# A minibinder against UPF0102 protein D6795_19625

The target was the bacterial UPF0102 protein D6795_19625.

Target sequence: MQGKGQSLGRMGEERAVAYLERGGYEIVARNYRIRSGEIDIIARKGGILVFVEVKTRRSRTFGSGEESIDRAKQRQIAKTAAHYLQTLPPLERDIRFDVITVQISEGDVWISHIPDAFSTPEGTFYG

Starting binder sequence: MSREPKRPRVRIPPIGDAIESILEVVVRPEDPEYATVIIYYYYIDEGIPIFVPVIYRVRVEDLPPELRELLER

Predicted structure:
Amino acid sequence: MQGKGQSLGRMGEERAVAYLERGGYEIVARNYRIRSGEIDIIARKGGILVFVEVKTRRSRTFGSGEESIDRAKQRQIAKTAAHYLQTLPPLERDIRFDVITVQISEGDVWISHIPDAFSTPEGTFYG
Amino acid sequence: MSREPKRPRVRIPPIGDAIESILEVVVRPEDPEYATVIIYYYYIDEGIPIFVPVIYRVRVEDLPPELRELLER
């Protein structure tokens, strides 16, 4: 068993894709990349375009440290999503940012899906 | 314009042939109008067990009676 770090990330992404497809999502793109960022999965369901960040780890301890993506990463994902949207016809769309965490253990896999994990609030200054 | 609050209801769609097995319902003191509903799905993918905890946030008033009983345990 000679898996490398890239193997783990690929395994996690494959599990996330299969999970989304079983849930009725259509996979629109994978590994969408610009110079300053990347989105792991772009999917669609029910008229909503979903930008998905996949986190993969080998943890025996389930649950903790998974629910947050630091602000720099959130901005990077949002910027990349904005670039992707510019490639589409200009029309009003519902979008969502999700996080999927894949924990790969010796005998099983755990998938945690947090829909709407973050948003880009506007006018955040004390008003 | 963006007042489309399409939060998932308590009705939770299946994940293919996954087995829905355990439900937990929790209300946090700081947000008593909402309950967190946790559903655990299980399926086999290429011989490997896949566990999927699905978490929903729903208004307590929208909980079906059978889920409200879990709050009273």

Every structure and every effect on binding described here was computed by a predictive model, not measured.

## The second strand and the target helix

Trial 1 made the substitution D45Y in the binder's second strand, where Asp45 formed a salt bridge with Arg15 on a target helix. Predicted binding was weaker than for the starting design, which remained the parent sequence. The variant could not be placed reliably on the target. Tyrosine is bulky and neutral, so the loss of the charge pair was a likely cause.

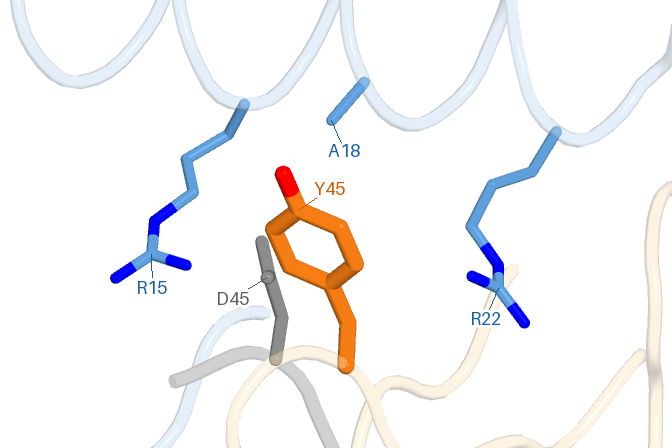
D45Y is shown near target Arg15, Ala18 and Arg22, with the old side chain in gray, the new one in orange and the target's residues in blue. Throughout, dashed lines are the polar contacts of just the one model drawn; some don't hold up in repeat predictions, and the text doesn't count them.

Trial 2 replaced the same partner of target Arg15 with phenylalanine, D45F. This variant was also predicted to bind worse, and its position on the target was uncertain. An aromatic ring can stack against arginine, but here, with or without a hydroxyl, it seemed a poor exchange for a carboxylate.

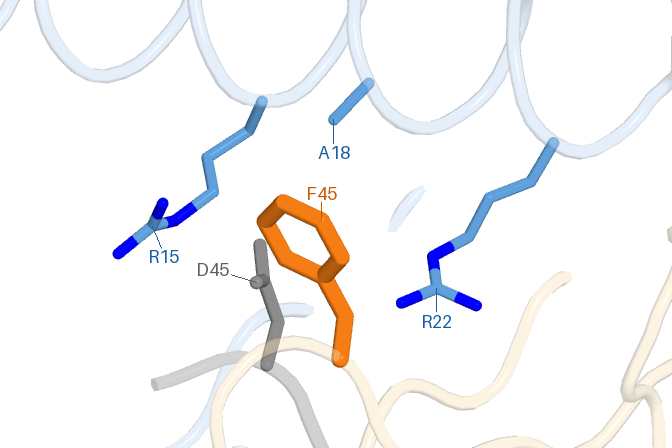
D45F is shown with target Arg15, Ala18 and Arg22.

Trial 3, I44P, changed the neighbouring binder residue, Ile44, which had no persistent contact with the target. Predicted binding was reduced, and no dependable complex emerged. The cost was probably structural: proline lacks a backbone NH and restricts the chain's geometry, so it may have distorted the strand that presented binder Tyr43 and Asp45 to the target.

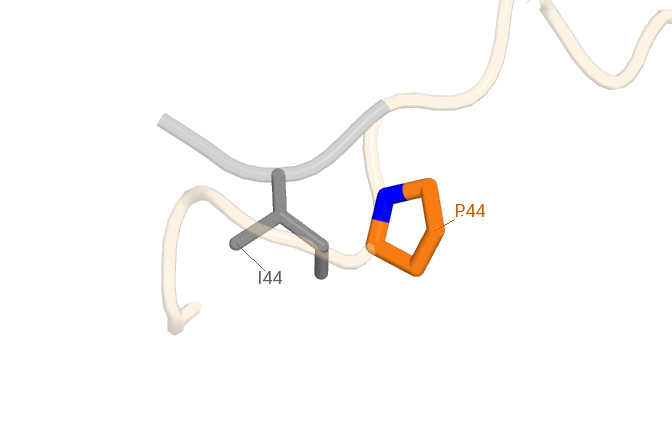
I44P is superimposed on the parent's pose, with no target residue near enough to draw.

Trial 4 put proline in place of binder Asp45, the residue paired with target Arg15. D45P was predicted to weaken binding and left the docking unresolved. Backbone strain may have contributed, but tyrosine, phenylalanine and proline all removed the negative charge, which was the simplest explanation for their shared outcome.

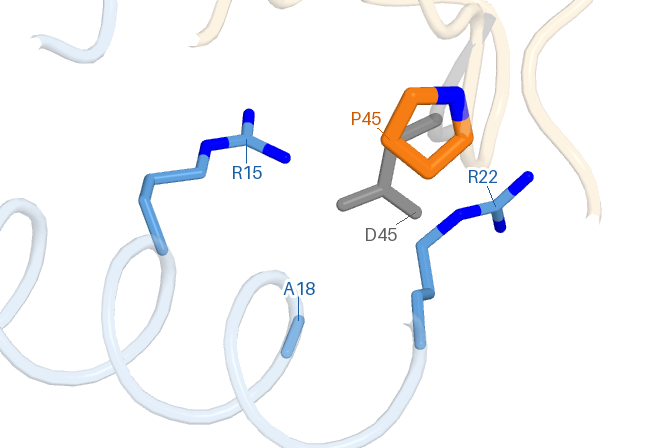
D45P is superimposed on the parent's pose beside target Arg15, Ala18 and Arg22.

## The strand pairing and the surrounding sheet

Trial 5 made P49R in the binder's third strand. Pro49 rested against target Asp108 and shared a backbone hydrogen bond with target Val109. Predicted binding was essentially unchanged, and the substitution was not kept. Arg49 preserved both contacts and added a salt bridge to Asp108, while binder Pro53 gained contact with target Ser112. A charge pair at a protein surface often barely repays the cost of shedding water and ordering a long side chain, which may have been the case here.

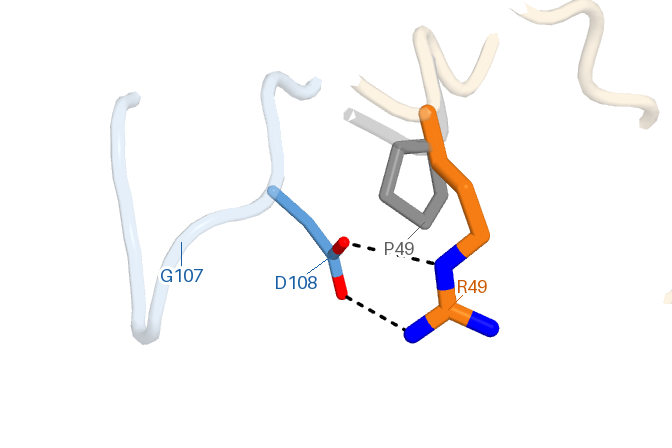
P49R is shown with target Gly107 and Asp108.

In trial 6, Y43P replaced a second-strand tyrosine that lay against target Arg22. The variant was predicted to bind worse, with no well-defined placement on the target. Proline presumably took away the broad surface on which the arginine rested, and it may also have disturbed the strand.

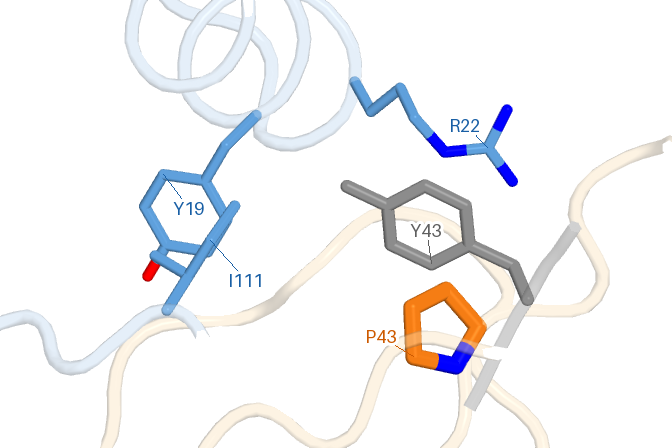
Y43P is shown with target Tyr19, Arg22 and Ile111.

Trial 7 made E20V in the binder's first strand, where Glu20 had no consistent contact with the target. Predicted binding was stronger, and this variant became the parent sequence. Val20 made no consistent contact either, so the interface did not explain the gain. Valine favors strand conformations and might have steadied the binder's sheet.

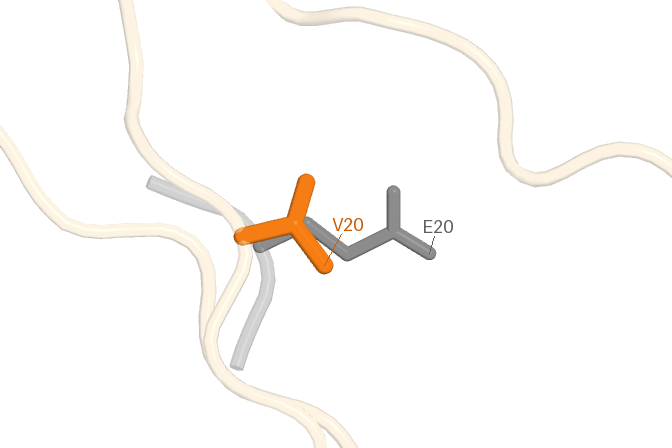
E20V is shown, with no target residue close enough to include.

Trial 8 tested P49V on the new parent sequence, changing the binder proline that touched target Asp108 and paired with the backbone of Val109. Predicted binding was much weaker, and the model found no convincing arrangement of the two chains. Arginine had been tolerated, so proline itself was not required. Valine's branching next to the backbone may have fitted poorly at this spot, although it usually suits a strand.

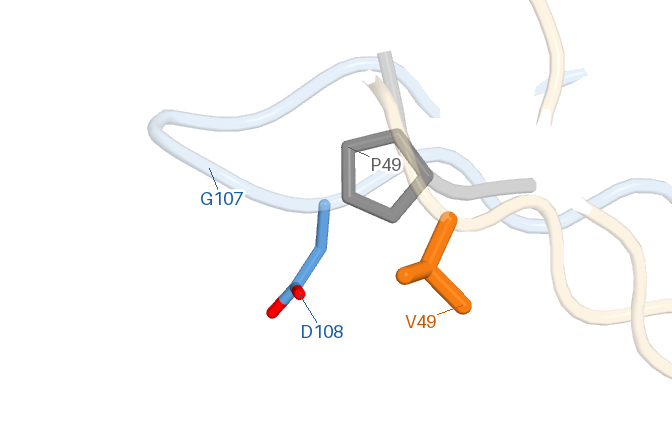
P49V is shown beside target Gly107 and Asp108.

## Around target Arg22 and the binder's loops

Trial 9, Y43F, removed the hydroxyl from the binder tyrosine that leaned on target Arg22. Predicted binding was reduced. Phe43 still met Arg22 and also touched target Tyr19, but the contacts around target Arg15 shifted. Binder Glu46 gained a salt bridge to that arginine, while Asp45 lost a backbone hydrogen bond to it and Ile48 no longer lay against it. The hydroxyl may therefore have helped to set the local geometry, though no hydrogen bond from it to the target was identified.

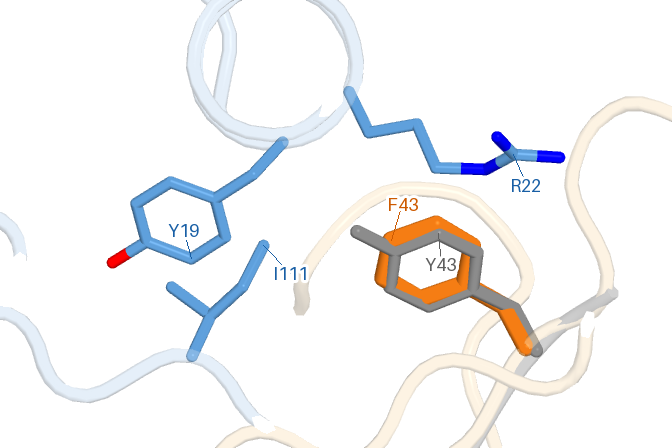
Y43F is shown with target Tyr19, Arg22 and Ile111.

Trial 10 made D17H in a binder loop, where Asp17 formed a salt bridge with target Arg22. The substitution was predicted to weaken binding greatly, and the binder had no trustworthy position on the target. Histidine is mostly uncharged at neutral pH and probably could not replace the carboxylate as a partner for arginine.

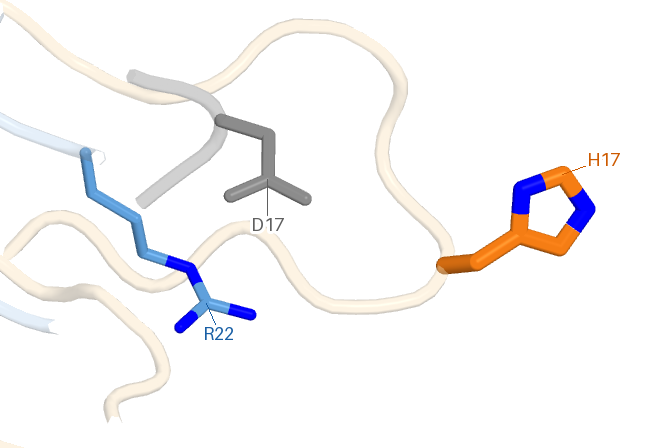
D17H is superimposed on the parent's pose next to target Arg22.

Trial 11, V10F, changed a binder loop residue that had no lasting contact with the target. Predicted binding was improved, and V10F joined E20V in the parent sequence. Phe10 also lacked any lasting target contact, leaving the gain without a direct explanation. The larger ring may have helped the loop settle against the rest of the binder.

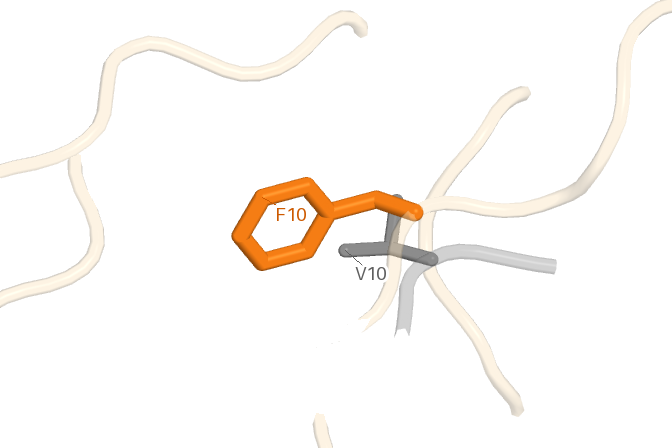
V10F is shown, with no target residue within drawing range.

Trial 12 returned to binder Tyr43, which lay against target Arg22, with Y43E. The variant was predicted to bind far worse and could not be docked with any certainty. Although glutamate can pair with arginine, it has no flat ring and is less favorable in a strand. Complementary charge apparently could not stand in for tyrosine's packing.

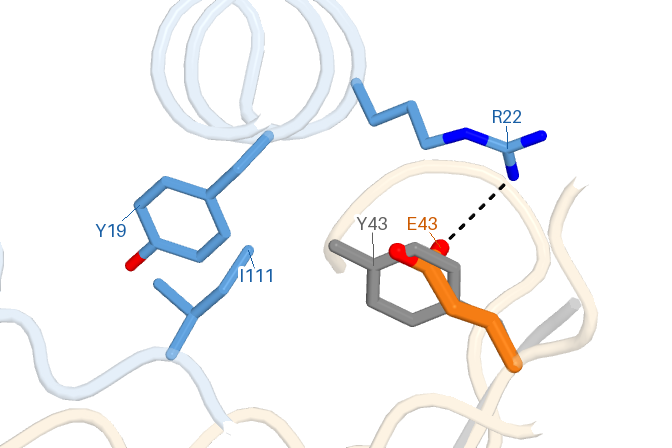
Y43E is shown among target Tyr19, Arg22 and Ile111.

Trial 13 exchanged the same tyrosine beside target Arg22 for serine, Y43S. Predicted binding was again much weaker, with no reliable model of the complex. Serine retains a hydroxyl but has little of tyrosine's reach or surface. Taken with proline, phenylalanine and glutamate, it suggested that this position benefited from the ring and its hydroxyl together.

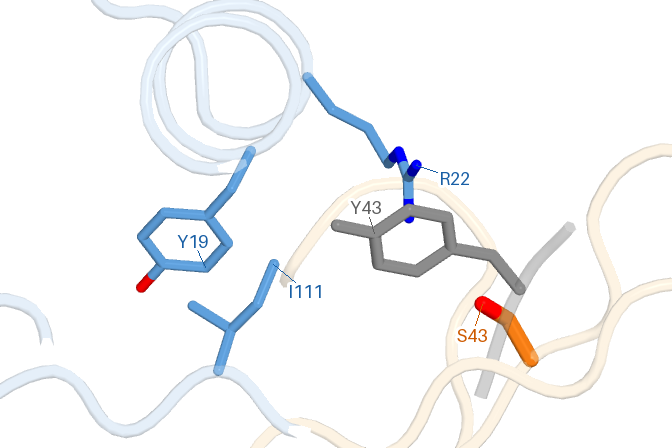
Y43S is shown with target Tyr19, Arg22 and Ile111.

## The third strand and the loop at the target helix

Trial 14 made P53Q in the binder's third strand. Pro53 had touched target Phe62 in the starting design and, in the current parent, rested on target Trp110. Predicted binding was much stronger, and P53Q was carried forward alongside V10F and E20V.

Gln53 formed backbone hydrogen bonds with target Ile111 and His113, as well as a hydrogen bond to Ser112. Further along the binder, Val54 now lay against target His113 and Pro115, and Ile55 paired with the backbone of His113. In exchange, binder Asp45 lost its backbone hydrogen bond to target Arg15, Ile48 lost contact with that arginine, and Val52 no longer touched target Ile111. The likely explanation was that proline, having no backbone NH, had interrupted the pairing between the binder and target strands, and glutamine let it continue. How much the glutamine side chain itself contributed was not isolated.

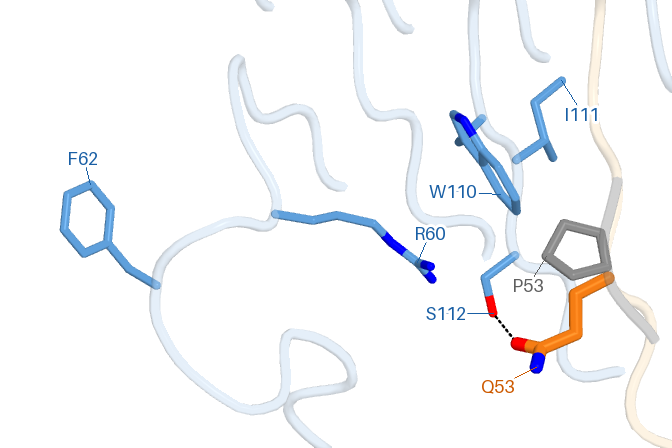
P53Q is shown with target Arg60, Phe62, Trp110, Ile111 and Ser112.

Trial 15, D17I, revisited the binder loop aspartate that formed a salt bridge with target Arg22. Predicted binding was weaker than for the new parent sequence. Ile17 only grazed the arginine. Binder Ile15 also lost its contacts with target Tyr19 and Arg22, and Gly16 lost its backbone hydrogen bond with Arg22, although Gln53 gained packing against target Ser112. Together with the histidine result, this suggested that the charge on Asp17 helped to hold the loop against the helix.

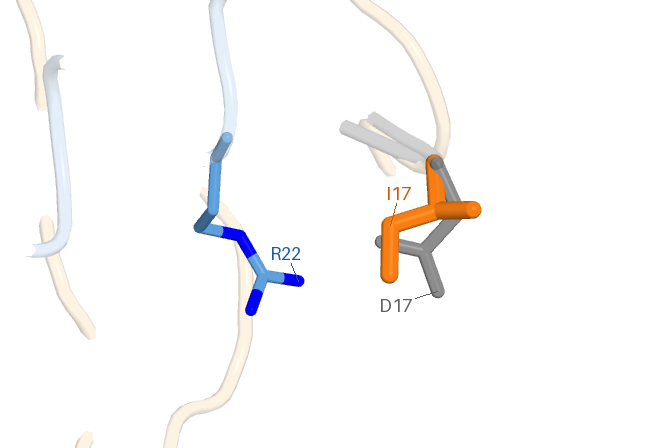
D17I is shown beside target Arg22.

Trial 16 made P49L at the binder proline that met target Asp108 and hydrogen bonded to the backbone of Val109. Predicted binding was about the same, and the parent sequence kept its proline. Leu49 retained the backbone bond but lost the packing against Asp108. The backbone thus seemed to matter more here than any particular side-chain contact. Of the residues tried, only valine branched at the beta carbon, a possible but unproven reason for its large penalty.

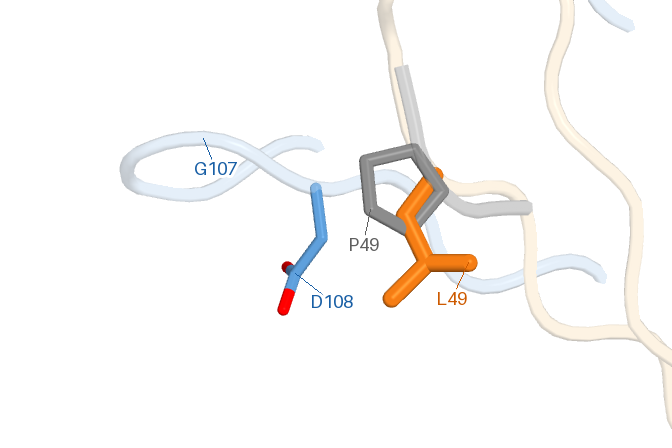
P49L is shown with target Gly107 and Asp108.

## The whole interface

The best design carried V10F, E20V and P53Q and was predicted to bind far better than the starting design, with a confidently modelled interface.

Final binder sequence: MSREPKRPRFRIPPIGDAIVSILEVVVRPEDPEYATVIIYYYYIDEGIPIFVQVIYRVRVEDLPPELRELLER

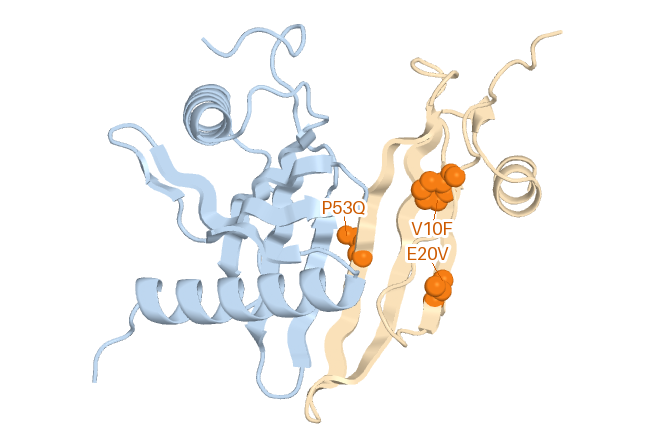
The whole final complex is shown with the target in pale blue, the binder in pale orange and the side chains from V10F, E20V and P53Q as orange spheres.

The predictions favored a binder strand that paired with the target's backbone from Val109 to His113, using binder positions 49, 51, 53 and 55. Position 53 did much better with glutamine, which offers a backbone NH, than with proline, whereas position 49 accepted proline, arginine or leucine. Hydrophobic and aromatic side chains lined this pairing: binder Ile48 met target Asp108, Ile50 met Val109 and Ile111, Phe51 met Asp108 and Trp110, and Val52 met Tyr19. Binder Val54, Ile55 and Tyr56 covered target His113 to Pro115. These lining residues were never varied, so the case for them rested on the modelled structure alone.

At the target helix, the predictions favored aspartate at binder positions 17 and 45, opposite target Arg22 and Arg15 respectively, and tyrosine at position 43 against Arg22. Binder Ile15 added a nonpolar contact with target Tyr19 and Arg22. Outside the direct contacts, binder Phe10 and Val20 were preferred, perhaps because they supported the fold.

The changes to avoid, by these predictions, were removing either of those aspartates, replacing Tyr43 even with phenylalanine, putting proline at second-strand positions 43 to 45, and placing valine at position 49.